# Side-chain swaps in a minibinder against a streptococcal DUF2785 protein

The target is a DUF2785 domain-containing protein from Streptococcus.

Target sequence: RELLFQQALDYLTIEDDWFGFDEKLGWIHTAAHGADFLLAASCHEQFPNDKTEEVWQAIVTCLKKQKQVFSAGEEIRLAQIPVYLLLNEKVTSQELTEWIKELDFPNQEPLDYFRWLNLQHFLSSLYFQLKSHQFLTEELRQAIEGRIETA

Starting binder sequence: PLTLNEILDEFLDAGEAFLDAKREIDKNGYGPDDDSEEAIEARDAFDEARDAYKDPVDEFKDRIN

Structure prediction before any mutation:
């Protein structure tokens, strides 16, 4: 079980993501499956509480390593992780708020624009998922809205 | 009926199978243009692992929601 938890934590950081439609494999969105794998691990009753920081880092690493904008709702699946951690009382609303405030995405290369767009889509999905579960506190709302840029 | 943790266990097992199938394709470079028997078998295994993954995901979300 512990080995599976570690594999779930490592997937989003280590594996190369596949995108798009393949004539033989069909619709491909491997980051979405990696997000679901981490969701299952992190919500499991045996998942170590002291590994929550590694969950955050896996999400951030996945968002920061992208070379294109997500095309299959991968950002939605990634956003489910903090939502369900909050629903399962694995994290507090304040912990999630502080994490959002500390996100620091570089603007050093052209690919960083795609990562910034993915971050915008991730935060938008997180916002409405929290709202739909009635967990969008005033502090969370302000933290997320402070990061979402409108054109 | 499965418990929440039994659903999560199935979900984790499907995740591992998916990861293993993906790594086999990546390791050997079995791209979509590779029509060798080995490449076809690897992509079929990936497809099966991906399909096995879907039901545990939906079941978990239904239970937690």
């Amino acid at each position: 079980r512990e080995l599976l938890f570690q594999q779930a934590l490592d997937y989003l950081t280590i594996e190369d993501d596949w995108f798009g439609f393949d004539e033989k494999l069909g619709w491909i969105h491997t980051a979405a499956h990696g997000a679901d794998f981490l969701l299952a691990a992190s919500c499991h009753e045996q998942f170590p509480n002291d590994k929550t920081e590694e969950v955050w880092q896996a999400i951030v690493t996945c968002l920061k390593k992208q070379k294109q904008v997500f095309s299959a709702g991968e950002e939605i699946r990634l956003a489910q992780i903090p939502v369900y951690l909050l629903l399962n009382e694995k994290v507090t609303s304040q912990e999630l708020t502080e994490w959002i405030k500390e996100l620091d995405f570089p603007n050093q290369e052209p690919l960083d624009y795609f990562r910034w767009l993915n971050l915008q889509h991730f935060l938008s999905s997180l916002y409405f998922q929290l709202k739909s579960h009635q967990f969008l506190t005033e502090e969370l709302r302000q933290a997320i809205e402070g990061r979402i840029e409108t054109a | 009926p499965l418990t929440l943790n039994e659903i999560l266990d199935e979900f984790l097992d499907a995740g591992e199978a998916f990861l293993d199938a993906k790594r086999e394709i990546d390791k050997n470079g079995y791209g979509p243009d590779d029509d060798s028997e080995e490449a076809i078998e690897a992509r079929d295994a990936f497809d099966e692992a991906r399909d096995a993954y879907k039901d545990p995901v939906d079941e978990f979300k239904d239970r937690i929601n």

Every structure here is computed rather than measured, so read each change in binding as a prediction.

Variant 1. The swaps L12V, F18Y and Y53H are built into the starting design, the first running best, and give a weaker predicted binder. Originally, binder Leu12 nestles among target Phe5, Phe37, Ala40 and Ala41, while binder Phe18 and Tyr53 both meet target His33. Valine may underfill that hydrophobic patch, but the variant cannot be placed reliably, so its contacts are unknown.

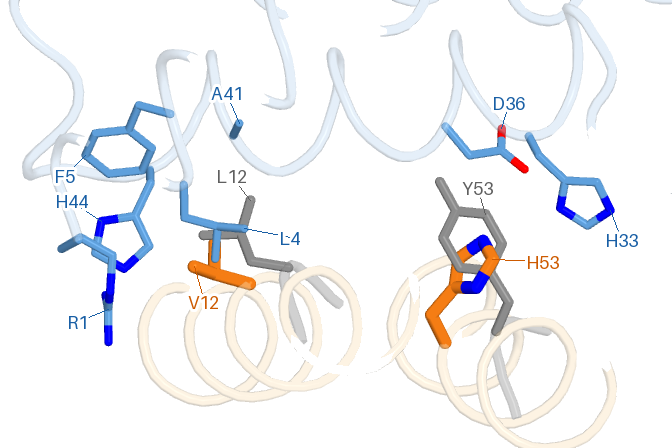
L12V and Y53H near target Phe5, His33 and Asp36, with old side chains gray, new ones orange and target residues blue. In every panel, a dashed line is a polar contact in that particular model; the text counts only contacts that most of the models share.

Variant 2. With F11L, R23Y and K61Y, the prediction is that the design binds worse. Binder Arg23 starts with a salt bridge to target Glu15, and binder Lys61 with a hydrogen bond to target Gln80. Tyrosine cannot replace the charge pairing, which is one possible cost, although no dependable complex emerges to check against.

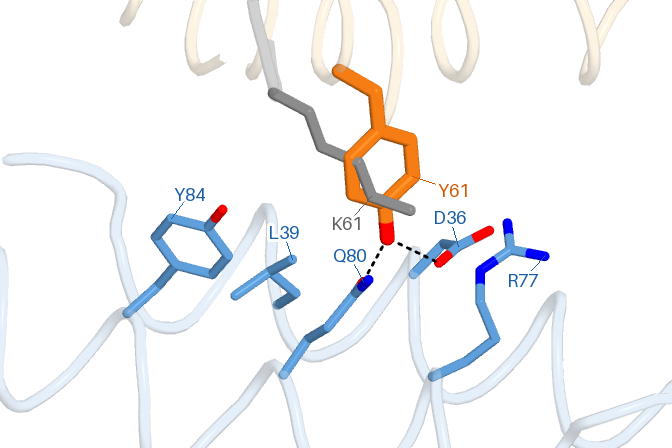
K61Y with target Asp36, Leu39, Arg77, Gln80 and Tyr84.

Variant 3. For R23Y, I25F and D26Y, affinity is estimated to be lower than that of the running best. Binder Ile25 and Asp26 both rest on target Trp18, the aspartate also hydrogen bonding to it. Three new rings may crowd this corner, and the bridge to target Glu15 is again given up. How the variant docks is unresolved.

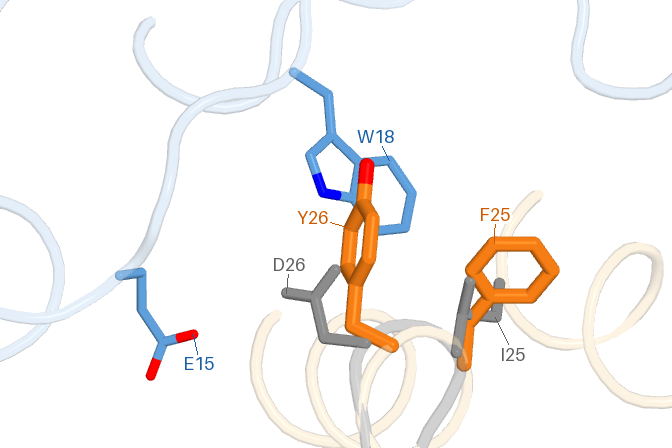
D26Y and I25F laid onto the earlier design's pose, beside target Glu15 and Trp18.

Variant 4. Under L12Y, D34R and F60Y, predicted affinity moves downward. Binder Asp34 only grazes target Lys24, whereas binder Leu12 fills its hydrophobic patch and binder Phe60 lies on target Leu39 and Cys43. Burying a hydroxyl without a partner is costly, which might count against either tyrosine, but the variant's placement is too uncertain to tell.

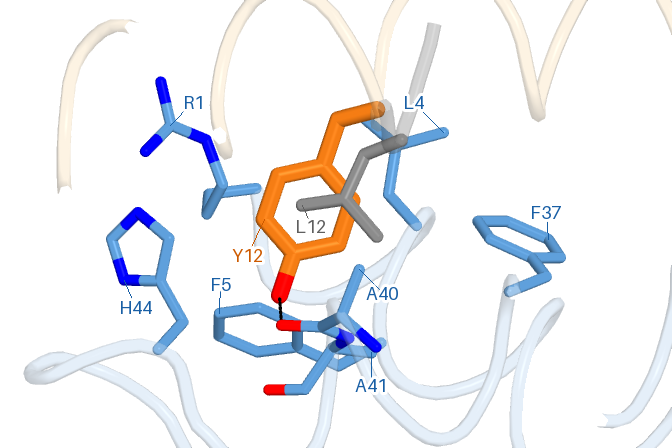
L12Y among target Leu4, Phe5, Phe37, Ala40 and Ala41.

Variant 5. The sequence containing F11V, R50E and Y53F is predicted to bind far more tightly, and becomes the running best. Binder Val11 keeps target Ala40 but no longer touches target Asp36, which gains a salt bridge with binder Lys61. Binder Glu50 hydrogen bonds to target His33, replacing arginine's bond to the backbone of target Leu25. Binder Phe53 loses tyrosine's hydrogen bonds yet stays against target His33, Asp36 and Phe37. Better polar partners for the histidine and aspartate may explain the gain, though no swap is isolated.

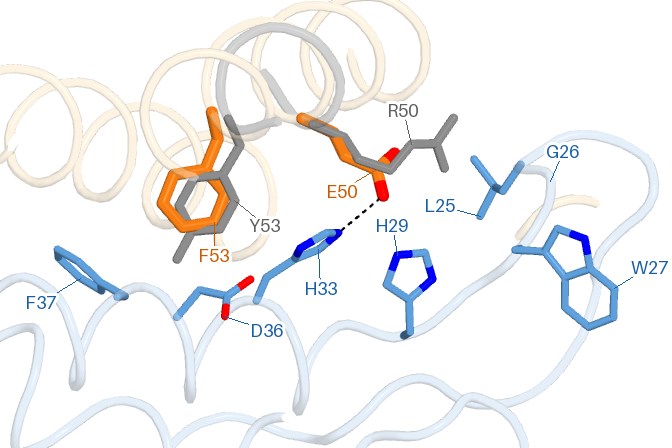
Y53F and R50E with target Leu25, His33, Asp36 and Phe37.

Variant 6. Carrying L12M, F18V and K22Y, the design is expected to be a far weaker binder than the running best. Binder Met12 keeps leucine's neighbors, but binder Val18 loses target His33 and only brushes target Tyr11. Binder Tyr22 touches target Asp16 and Phe19 while giving up lysine's hydrogen bond and its salt bridge to target Glu15. Binder Arg23 loses that glutamate too, suggesting that this end of the helix loosens.

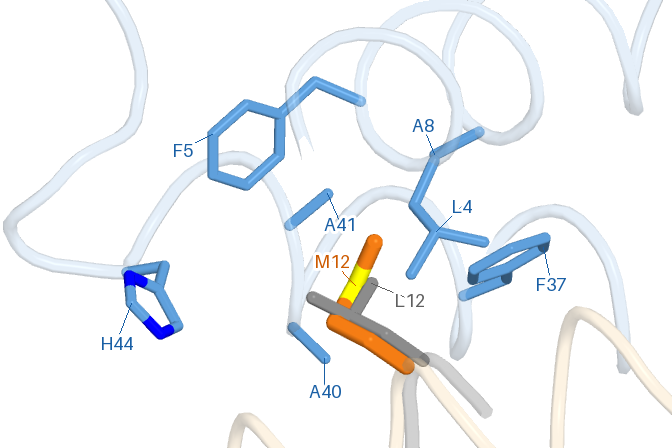
L12M among target Leu4, Phe5, Phe37, Ala40 and Ala41.

Variant 7. Built from the running best, the D9I, L12R and D47E variant is by far the weaker predicted binder, with no trustworthy docking. Binder Asp47 hardly meets the target, but binder Asp9 pairs with target Arg1 and hydrogen bonds to target His44. An isoleucine side chain can do neither, and binder Arg12 would bring a charge into the hydrophobic patch. Either could be costly.

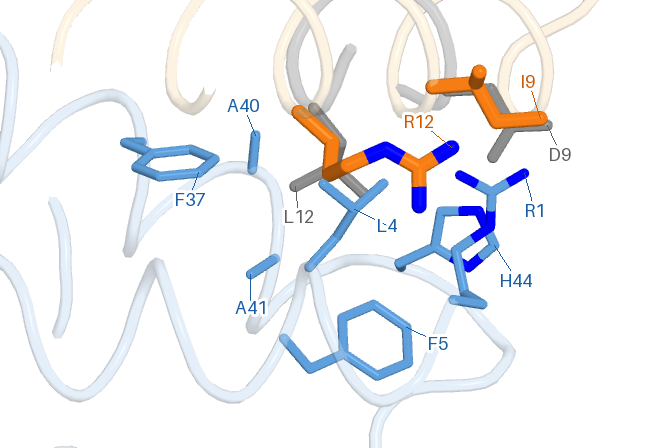
L12R and D9I laid onto the earlier design's pose, near target Arg1, Phe37 and His44.

Variant 8. As for N5D, L8A and P32V, the design is predicted to bind about the same, and the swaps are not kept. Binder Asp5 retains a hydrogen bond to the backbone of target Glu45 but brings like charges together. Binder Ala8 loses target Ala40 and Cys43, while binder Val32 preserves a backbone bond to target Lys24. New contacts from the second helix to target Leu39 and Ala40 may offset the losses.

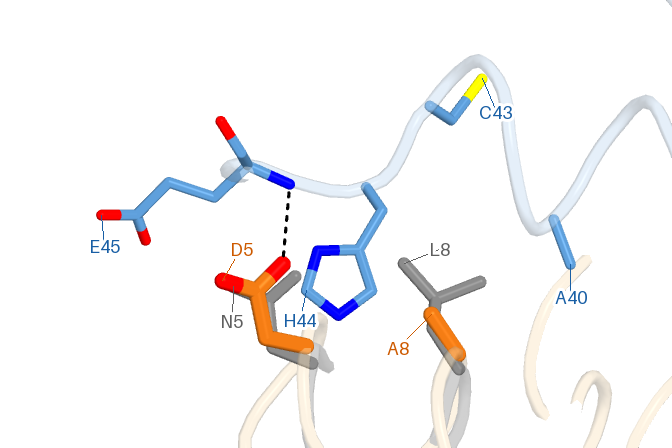
N5D and L8A beside target Ala40, Cys43, His44 and Glu45.

Variant 9. With E16H, R23G and F60H, estimated affinity is lower than that of the running best. Binder His16 adds a hydrogen bond to target Gln7. However, binder Gly23 drops the bridge to target Glu15, and binder His60 leaves target Leu39 and Cys43 for Tyr84. The bridge from binder Lys61 to target Asp36 also disappears. Together these losses plausibly outweigh the new bond.

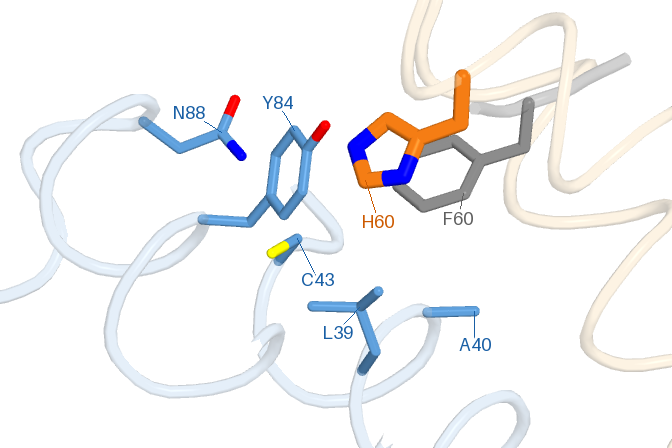
F60H with target Leu39, Cys43 and Tyr84.

Variant 10. Under F18I, D33L and F53K, computed affinity hardly moves, so the running best stands. Binder Ile18 keeps target His33 but loses Tyr11, and binder Leu33 makes no lasting contact. Binder Lys53 hydrogen bonds to target His33 and pairs with target Asp36, though near the positive target Arg77. Binder Lys61 loses its own bridge to that aspartate, so this looks like an even trade.

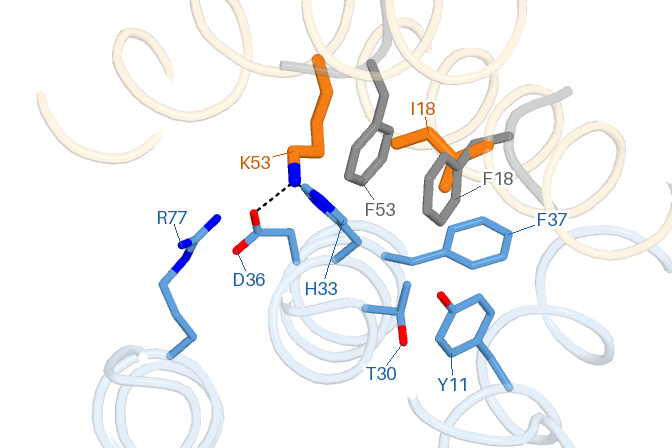
F53K and F18I near target Tyr11, His33, Asp36 and Arg77.

Variant 11. The sequence containing N5E, D9L and L19K is modelled as binding far more loosely. Binder Asn5 hydrogen bonds to target Glu45, which a glutamate might repel. Binder Leu9 cannot pair with target Arg1, and binder Lys19 puts a charge where leucine lies against target Tyr11. These remain inferences, because the variant finds no convincing position.

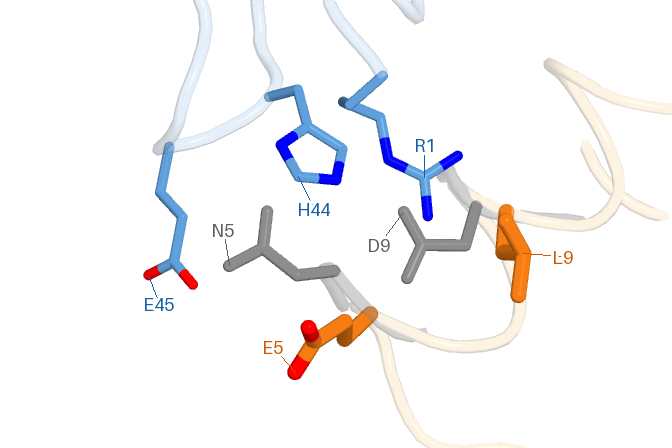
N5E and D9L laid onto the earlier design's pose, beside target Arg1, His44 and Glu45.

Variant 12. Carrying L12N, F18V and F53W, the binder is expected to be much weaker than the running best. Binder Asn12 offers a polar amide to the hydrophobic patch, Val18 has less reach toward target His33, and binder Trp53 may be too bulky beside target Phe37. Without a reliable complex, these possibilities cannot be separated.

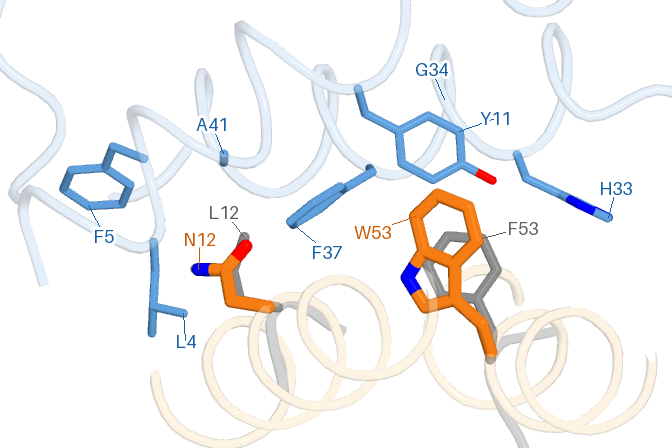
L12N and F53W with target Phe5, Tyr11, His33 and Phe37.

Variant 13. The N5M, L8I and L19Y variant, built from the running best, is the stronger predicted binder and takes its place. Binder Met5 exchanges hydrogen bonds for packing along target His44 and Glu45, while binder Ile8 keeps leucine's partners. Binder Tyr19 stays on target Gln7 and Tyr11 and reaches Ile14 instead of Glu15. Broader nonpolar contact may be the benefit, even though binder Lys22 loses its salt bridge.

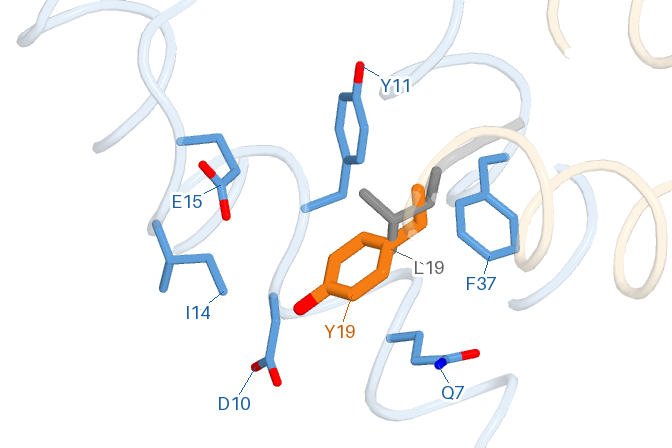
L19Y among target Gln7, Tyr11, Ile14 and Glu15.

Variant 14. For F18L, D33S and F53L, the prediction is about the same binding, and the variant is set aside. Binder Leu18 holds target Tyr11 and His33 as phenylalanine does, and binder Ser33 stays uninvolved. Binder Leu53 keeps target His33 but loses Asp36 and Phe37. Neither position appears to require an aromatic ring.

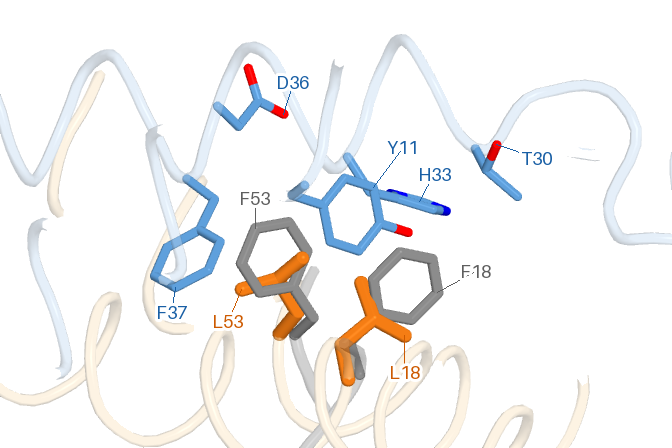
F18L and F53L near target Tyr11, His33, Asp36 and Phe37.

Variant 15. The affinity of the L12E, D13E and Y19M variant is estimated to be far below that of the running best. Binder Asp13 only skims target Leu4, while binder Tyr19 has a ring against target Tyr11 to lose. Placing a carboxylate at binder position 12, among nonpolar side chains, seems the likeliest problem, although no credible docking shows the new contacts.

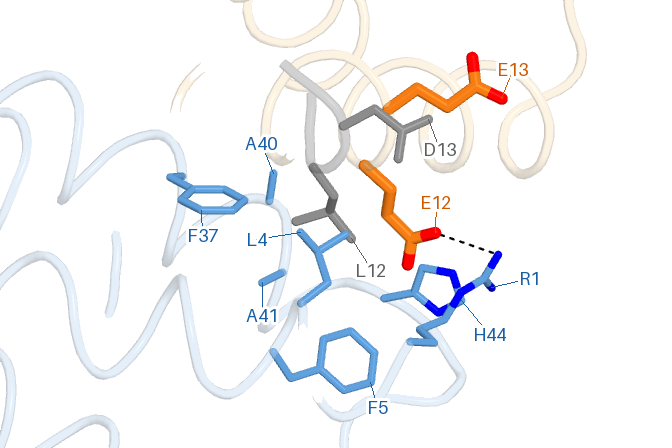
L12E and D13E beside target Leu4, Phe5, Phe37 and Ala41.

Variant 16. Under D9E, F18L and D26R, predicted affinity moves upward, and all three swaps join the running best. Binder Glu9 preserves the links to target Arg1 and His44, and binder Leu18 keeps target Tyr11 and His33. Binder Arg26 gives up a hydrogen bond to target Trp18 but now stretches along Ile14, Glu15 and Trp18. A long, positive side chain plausibly suits this acidic loop, though it forms no salt bridge and is not tested alone.

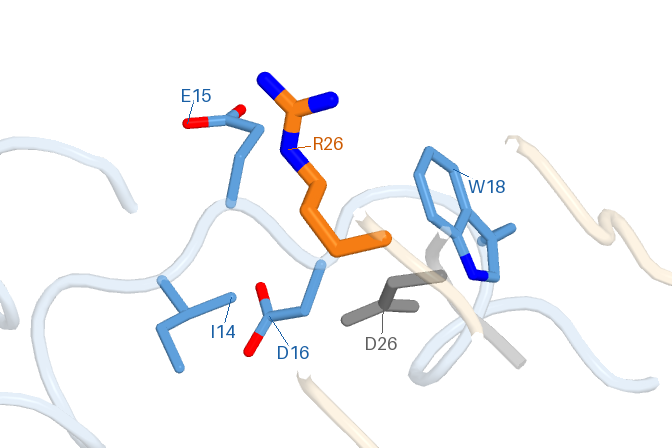
D26R with target Ile14, Glu15, Asp16 and Trp18.

Variant 17. The sequence containing M5E, D13E and L18I is predicted to bind more loosely and is not kept. Binder Glu5 loses methionine's packing and sits near the like charge of target Glu45. Binder Ile18 loses target His33, binder Glu13 stays out of contact, and binder Leu12 slips off target Phe5. Repulsion and thinner packing may both contribute.

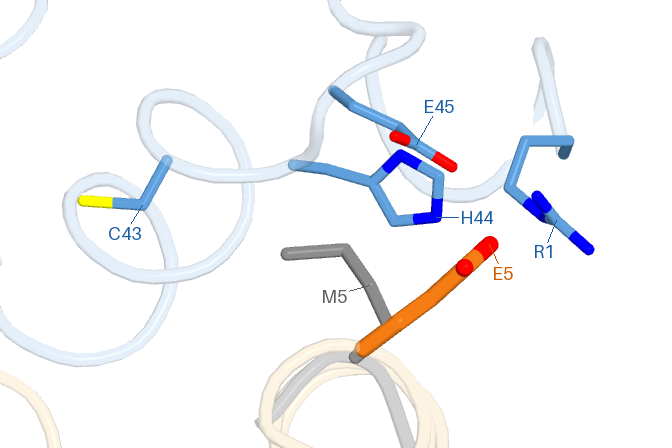
M5E near target Arg1, Cys43, His44 and Glu45.

The best design overall is variant 16, predicted to bind far better than the start. It carries N5M, L8I, D9E, F11V, F18L, L19Y, D26R, R50E and Y53F.

Final binder sequence: PLTLMEIIEEVLDAGEALYDAKREIRKNGYGPDDDSEEAIEARDAFDEAEDAFKDPVDEFKDRIN

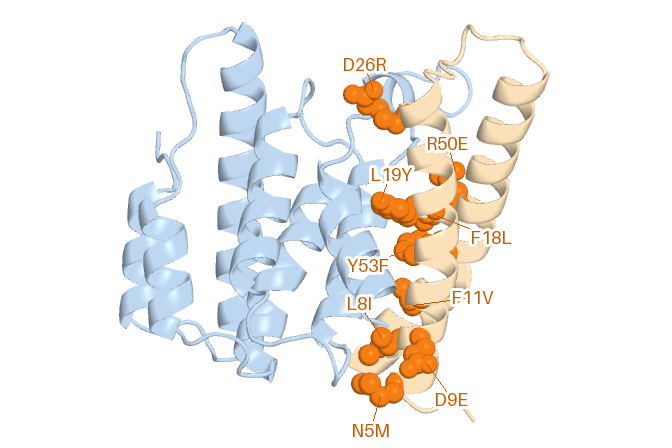
The final complex, with the target pale blue, the binder pale orange and side chains that differ from the start as orange spheres.

The predictions favor a nonpolar center built on binder Leu12, against target Phe5, Phe37, Ala40 and Ala41, with binder Ile8, Val11 and Phe60 alongside. Around target His33, they favor Glu50 on the binder as a hydrogen-bond partner and leucine or phenylalanine at position 18. Binder position 53 ends as phenylalanine, but variants with leucine or lysine there hold level.

Toward the edges, they favor an acid at binder position 9 for target Arg1 and His44, binder Met5 along target His44 and Glu45, and binder Lys61 for target Asp36. The target stretch from Tyr11 to Phe19 is served by binder Tyr19, Ile25 and the long, positive Lys22 and Arg26.

Because the swaps come in groups, individual preferences remain inferences. Still, the predictions argue most strongly against replacing binder Leu12, since every variant that does so fares worse. They also disfavor variants with a nonpolar residue at binder position 9, glutamate at 5, valine at 18, a more polar ring at 60, or an uncharged replacement for Arg23.